The target is a YcfA-like protein from Methanothermobacter: MTGRIPPLSGVEVCKALQRDGFKNAGGKGSHRKLKKVDNEVRVVIVPLHDEIAPKTLNSILKQAKITRERFLELLK

The starting nanobody, numbered sequentially along its chain: QLQLVETGGGLVKPGGSLRLSCVVSGFTIRDSIMAWVRQAPGKELEWVSSIIPKRGRTYYEDSVKGRFTISTDNAKNTLYLQMSSLKPEDTAVYYCARVLDIDEDNELKYGHWGQGTQVTVSS

Structure prediction before any mutation:
């Protein structure tokens, strides 16, 4: 396993979530709220940091109910 | 069936330039996240640069920022690394790789690299 590649920014994470059907639902200052409605309502809060910490990304993916494999596909 | 072939390495003096190429078959670079990694003698593989061609996003390890440029030619299914201002510490075998997965620590797993191309920077 080689070192980490790119730290993902909050903006990049938001764009990936939007490719999964999440839509901008507001937010305050340094955070953006995204919402997806299908068979359930999912709300995700994404900090708009230049570099999202691994624990923060884990929390975001859990809120979004997106697997790491799916998230990788959304980044491509 | 999958092949990645790195070329363009060589012996160069400090301050010199090289362009590495990676011709890919068996998958489409445009639909992938691609990377250059390197292994210096006696050291572990380390990440150098990555590109997400579909998004137009490039990323660099701090020590190569401003000196290296990653790019693709999607029509030729080819990945490039333009290296300038080369230093002795850039001496390594360089591999191109595809990102396969993200682990539990949100670190990327690479796979499907070729035999590599040797870059030697020496006086």
């Amino acid at each position: 396993m080689t070192g980490r590649i790119p730290p993902l920014s909050g903006v990049e994470v938001c764009k990936a979530l939007q490719r999964d059907g999440f839509k901008n639902a507001g937010g305050k200052g340094s955070h953006r709220k995204l919402k997806k409605v299908d068979n359930e309502v999912r709300v995700v809060i994404v900090p708009l940091h230049d570099e999202i910490a691994p624990k923060t990304l884990n929390s975001i993916l859990k809120q979004a109910k997106i697997t790491r494999e799916r998230f990788l596909e959304l980044l491509k | 069936q999958l092949q990645l072939v790195e070329t363009g390495g060589g012996l160069v003096k400090p301050g010199g330039s090289l362009r590495l190429s990676c011709v890919v078959s068996g998958f489409t670079i445009r639909d992938s996240i691609m990377a250059w990694v390197r292994q210096a003698p006696g050291k572990e593989l380390e990440w150098v640069s990555s590109i997400i061609p579909k998004r137009g996003r490039t990323y660099y390890e701090d020590s190569v920022k401003g000196r290296f440029t990653i790019s693709t030619d999607n029509a030729k299914n080819t990945l490039y690394l333009q290296m300038s201002s080369l230093k002795p510490e850039d001496t390594a075998v360089y591999y191109c790789a595809r990102v396969l997965d993200i682990d539990e620590d949100n670190e990327l797993k690479y796979g499907h690299w070729g035999q590599g191309t040797q870059v030697t920077v020496s006086s």

All structures and outcomes here are model predictions, not experimental measurements.

If p.Arg55His, p.Asp103Asn and p.Asn106Gly were made, binding would probably be compromised. In the starting binder, CDR2 Arg55 rests against target Arg19 and Lys76, while CDR3 Asn106 hydrogen-bonds to target Pro54, Asn58 and Arg68. Glycine cannot supply those side-chain bonds, but the mutant has no reliable pose to confirm a cause. The start remains the parent, the design on which mutations are made.

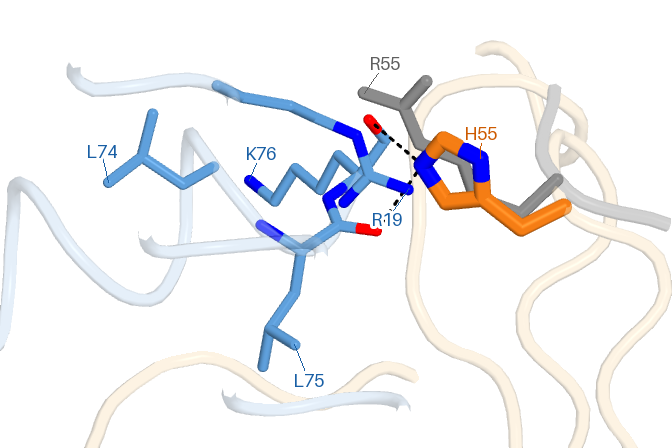
Binder p.Arg55His beside target Arg19 and Lys76, with the old side chain gray, the new one orange and target residues blue. These views use one predicted model apiece and draw its polar contacts as dashes; the text follows the consensus of the predictions, so the two can differ.

The modeled complex suggests that p.Arg57Asn, p.Leu100Asp, p.Asp101Tyr and p.Asn106Gly together tighten binding. Binder residue 57 trades its salt bridge with target Glu12 for a hydrogen bond, while binder residues 100 and 101 still only graze target Leu72. The Asn106 bonds disappear, but the CDR3 backbone now bonds to target Arg68 through Ile102, and to target Asn58 through Glu104 and Asp105. Glycine may let the loop settle against the target in this context. All four mutations carry forward.

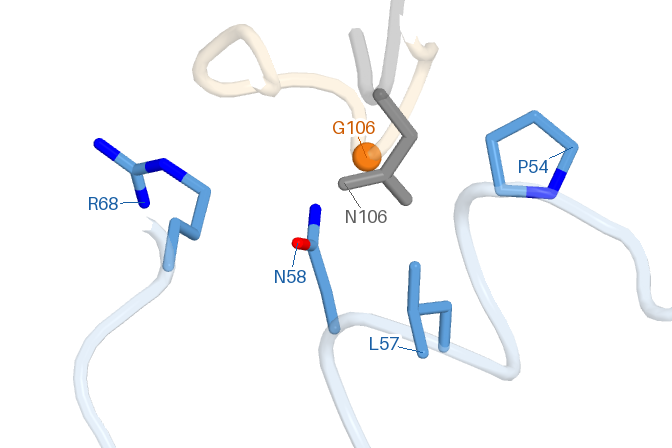
Binder p.Asn106Gly with target Pro54, Leu57, Asn58 and Arg68.

If p.Arg55Tyr and p.Glu107Lys are made, binding is likely to be poorer than the parent's. The binder docks differently: its residue 55 leaves target Arg19 and Lys76 for Arg70 and Glu73. Binder residue 107, its charge reversed, gives up packing on target Pro54 and merely skims the target's N-terminus.

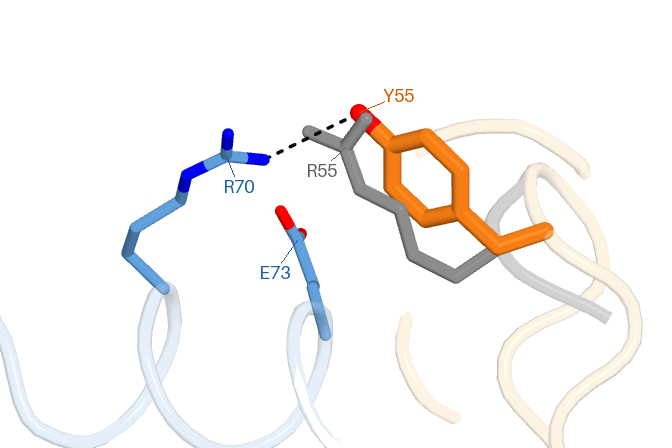
Binder p.Arg55Tyr near target Arg70 and Glu73, with the parent overlaid on the new pose.

By the model's reckoning, the mutant with p.Asp100Leu and p.Ile102Phe is a weaker binder than the parent. The binder's new ring reaches target Leu57, Phe71 and Leu75 as well as Arg68 and Leu72, but the backbone bond to Arg68 goes. Wider hydrophobic contact may not repay that loss, or removing binder Asp100 may be the cost.

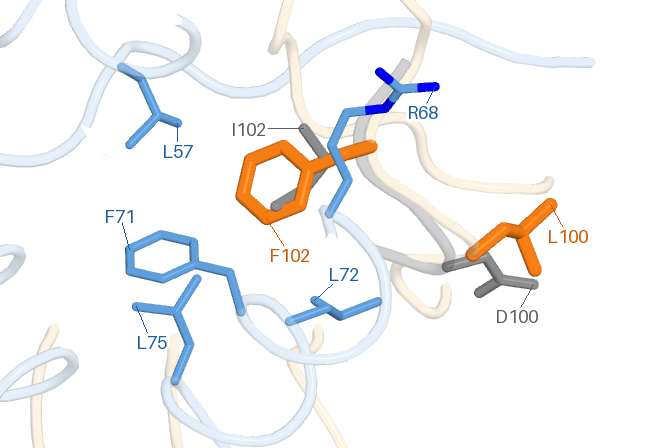
Binder p.Ile102Phe and p.Asp100Leu with target Leu57, Arg68, Phe71, Leu72 and Leu75.

According to the prediction, the mutant carrying p.Asp100Glu, p.Tyr101Ser and p.Lys109Ile binds worse than the parent. Binder residues 100 and 101 stay at the fringe of target Leu72. Binder Ile109 packs against target Thr2, where lysine only brushed Ile5. These contacts do not explain the decline.

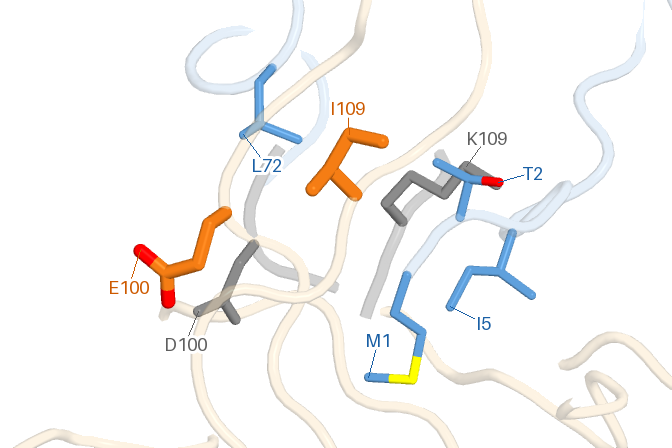
Binder p.Lys109Ile and p.Asp100Glu with target Thr2, Ile5 and Leu72.

For p.Tyr101Asn with p.Lys109Ile, the predicted consequence for complex formation is a loss. Binder Ile109 again meets target Thr2, but binder Trp47 loses its packing on target Arg4, Tyr110 its bond to that residue's backbone, and Glu107 its packing on target Pro54. Either mutation might act indirectly, by reshaping CDR3.

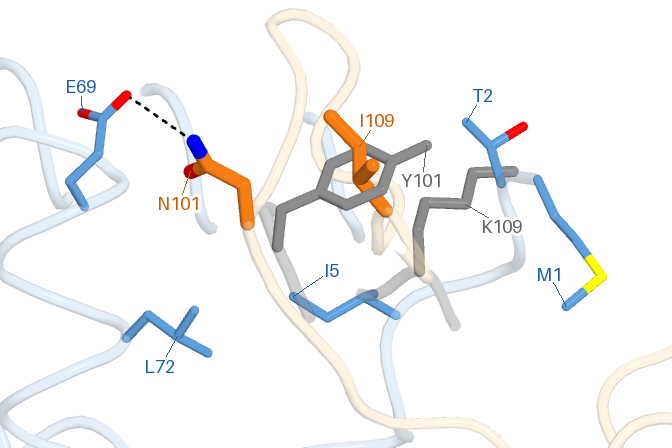
Binder p.Lys109Ile and p.Tyr101Asn with target Thr2, Ile5, Glu69 and Leu72.

If p.Tyr59Asn, p.Ile102Leu, p.Glu104Arg and p.Leu108Pro were made, binding would probably be severely compromised. The parent's Ile102 and Glu104 make backbone bonds to target Arg68 and Asn58, and its Leu108 lies against target Ile5. Proline could distort this loop, but no dependable pose emerges and no mutation can be singled out.

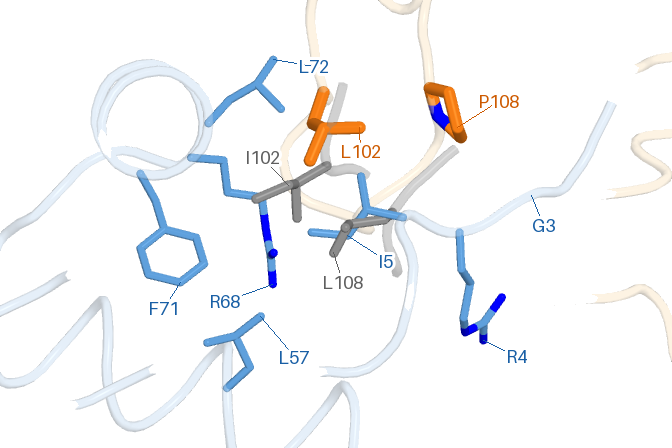
Binder p.Ile102Leu and p.Leu108Pro with target Ile5, Arg68 and Leu72.

Modeling suggests that p.Ile33Thr, p.Ile52Leu and p.Glu107Tyr greatly loosen binding. In the parent, Ile33 of CDR1 and Ile52 of CDR2 cover the target's terminal Lys76, and Glu107 leans on target Pro54. Changing polarity and shape at these sites may spoil the fit, though the mutant cannot be placed with confidence.

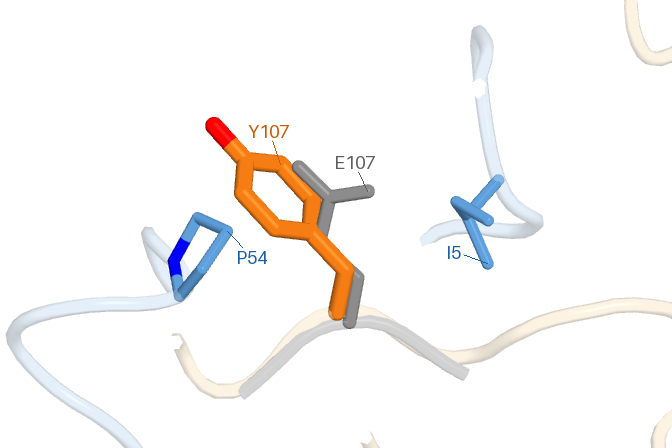
Binder p.Glu107Tyr with target Ile5 and Pro54.

If p.Arg55Tyr, p.Asp105Ile, p.Leu108Tyr and p.Tyr110Phe are made, binding is likely to be poorer. The pose changes, as in the earlier Tyr55 mutant. Binder residue 105 switches its backbone bond from target Asn58 to Arg4, and binder residue 108 moves from target Ile5 to Gly3, Arg4 and Leu72. Binder Phe110, lacking the hydroxyl that bonded to the target's Arg4 backbone, finds no lasting contact.

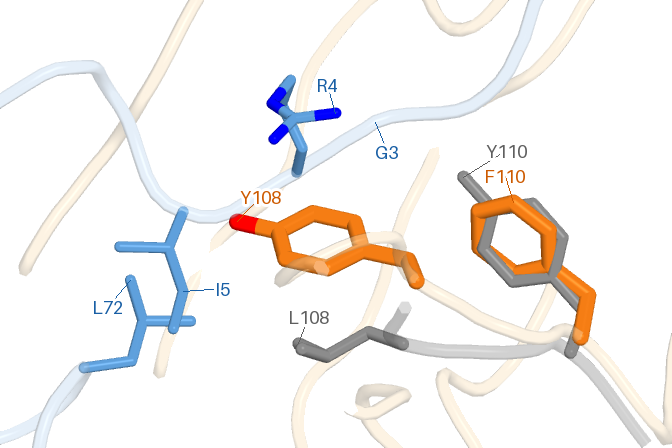
Binder p.Leu108Tyr and p.Tyr110Phe near target Gly3, Arg4, Ile5 and Leu72, with the parent overlaid on the new pose.

By the model's reckoning, p.Ser50Ala with p.Asn57Arg gives a stronger binder than the parent. Binder Arg57 recovers its salt bridge with target Glu12, and binder Tyr59 bonds to that glutamate again, although Tyr110 loses its bond to target Arg4. Binder residue 50 touches target Pro6 either way, so charge pairing is the likelier explanation, though it is not isolated. Both mutations carry forward.

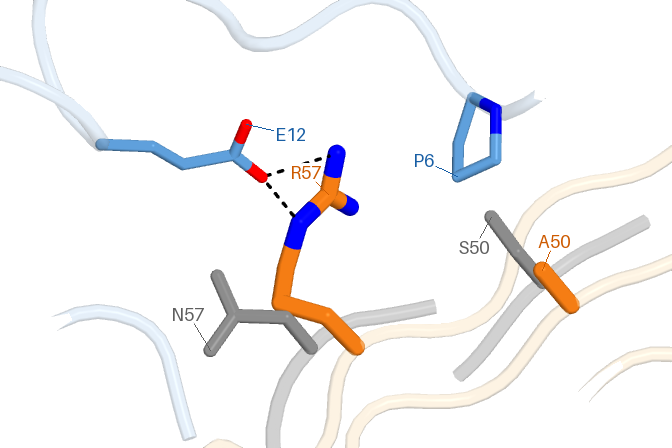
Binder p.Asn57Arg and p.Ser50Ala with target Pro6 and Glu12.

According to the prediction, the mutant with p.Lys54Tyr, p.Asp103Gln and p.Asp105Tyr binds far worse than this parent. Binder residue 54 largely withdraws from target Lys76. The backbone bonds from binder residue 103 to target Arg68, and from 104 and 105 to target Asn58, all vanish, suggesting that the larger side chains unseat the loop.

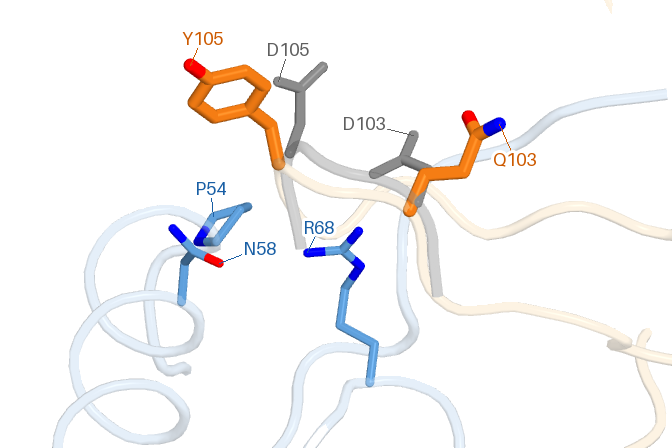
Binder p.Asp105Tyr and p.Asp103Gln with target Pro54, Asn58 and Arg68.

For p.Ile52Tyr with p.Ile102Val, the computed consequence is a large loss of binding. Binder residue 52 shifts from target Lys76 to Leu75. Binder Val102 still packs against target Arg68 and Leu72 but lacks the backbone bond, and binder Tyr59 loses its bond to target Glu12. Either the added bulk or the trimmed side chain could be responsible.

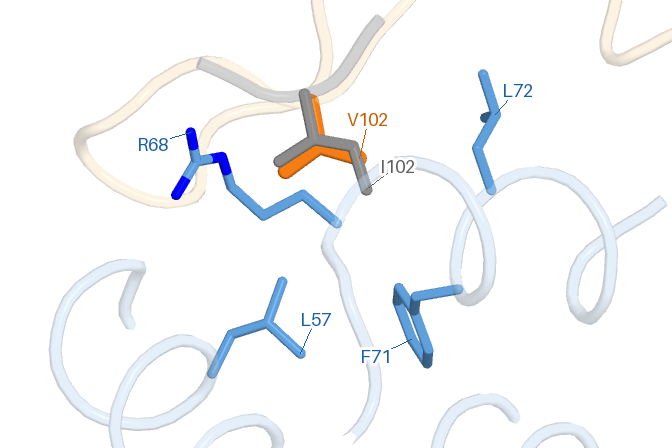
Binder p.Ile102Val with target Leu57, Arg68, Phe71 and Leu72.

If p.Ala50Ser, p.Arg55His and p.Asp103Asn were made, binding would probably be improved. Binder His55 keeps hold of target Lys76 and hydrogen-bonds to target Arg19, plausibly relieving repulsion between the two arginines. Binder Asn103 preserves the backbone bond to target Arg68, while Ser50 only brushes target Pro6 and Pro7. Elsewhere in the binder, Arg57 gains a bond to target Ser9 and Ile52 reaches target Glu12, as Leu108 and Tyr110 leave target Ile5. All three mutations carry forward.

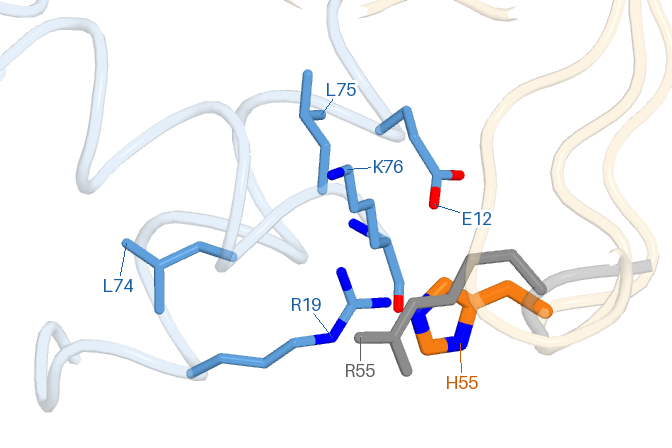
Binder p.Arg55His with target Glu12, Arg19 and Lys76.

The modeled complex suggests that p.His55Arg, p.Asp100Leu and p.Lys109Ile loosen binding sharply. Binder Arg55 again puts positive charge beside target Arg19, and binder Arg57 loses its bond to target Ser9 and sits near target Lys15. Repulsion is a reasonable suspect, but binder Leu100 and Ile109, which scarcely meet the target here, also occur in earlier mutants predicted to be weaker.

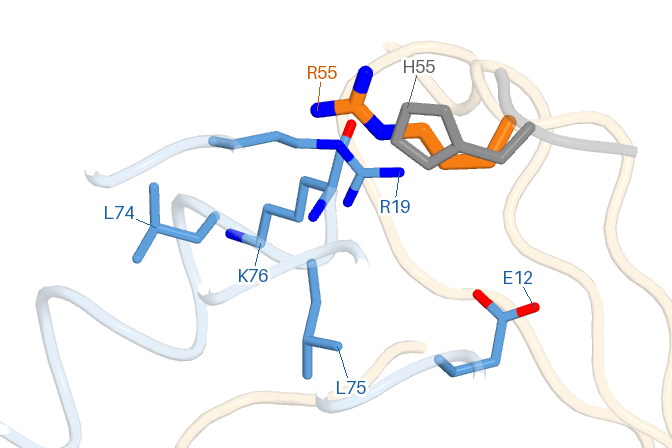
Binder p.His55Arg with target Glu12, Arg19 and Lys76.

If p.Lys54Tyr and p.Gly106Val are made, binding is likely to be much poorer. Both add packing, binder Tyr54 on target Arg19 and Val106 on target Leu57 and Asn58. However, binder His55 loses its bond to the target's Lys76 backbone, and Arg57 its bond to target Ser9. The extra bulk may displace these polar contacts.

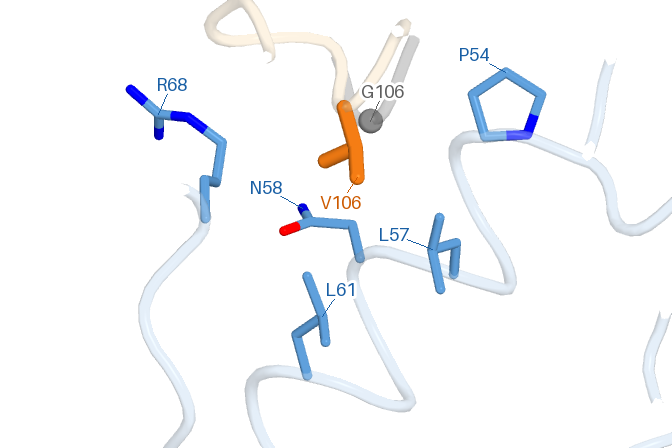
Binder p.Gly106Val with target Pro54, Leu57, Asn58 and Arg68.

By the model's reckoning, p.Arg57Ser, p.Ile102Pro, p.Glu104Gln and p.Tyr110Phe give a far weaker binder than the parent. Serine is probably too short to replace binder Arg57 against target Ser9 and Glu12, and proline constrains the binder's backbone where it bonds to target Arg68. Without a trustworthy pose, both explanations are tentative.

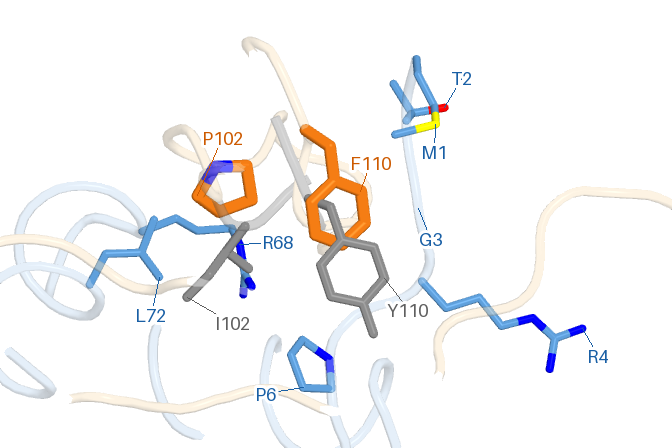
Binder p.Ile102Pro and p.Tyr110Phe with target Pro6, Arg68 and Leu72.

The best design overall is the last parent: QLQLVETGGGLVKPGGSLRLSCVVSGFTIRDSIMAWVRQAPGKELEWVSSIIPKHGRTYYEDSVKGRFTISTDNAKNTLYLQMSSLKPEDTAVYYCARVDYINEDGELKYGHWGQGTQVTVSS

Its net changes are p.Arg55His, p.Leu100Asp, p.Asp101Tyr, p.Asp103Asn and p.Asn106Gly. It is predicted to bind far better than the start, with moderate confidence in the interface. Only Asp100 and Tyr101 separate it from the first mutant, so that pair matters in this background, although its slight target contact does not reveal why.

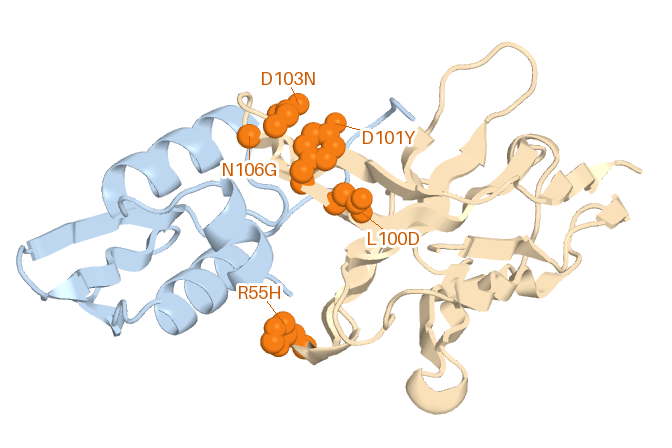
The final complex, with the target pale blue, the binder pale orange and side chains that differ from the start as orange spheres.

The predictions favor a binder whose CDR3 backbone, from 102 to 105, hydrogen-bonds to target Arg68 and Asn58. The preferred loop has Ile102 against target Arg68 and Leu72, and Gly106 accompanied by Asp100 and Tyr101. In CDR2, they favor His55 facing target Arg19, positively charged Arg57 at target Glu12 and Ser9, and Tyr59 along target Pro7 to Ser9. Binder Ile33, Ile52 and Lys54 supply aliphatic packing around target Lys76, while binder Trp47, Glu107, Leu108 and Tyr110 cover the target's N-terminal loop.

They disfavor mutants with tyrosine at binder positions 52, 54 or 55, bulkier residues at 105 or 106, isoleucine at 109, proline in CDR3, or a replacement for Ile102, although each of these was tried only alongside other mutations. Added hydrophobic packing is not expected to help when the backbone hydrogen bonds are lost in exchange.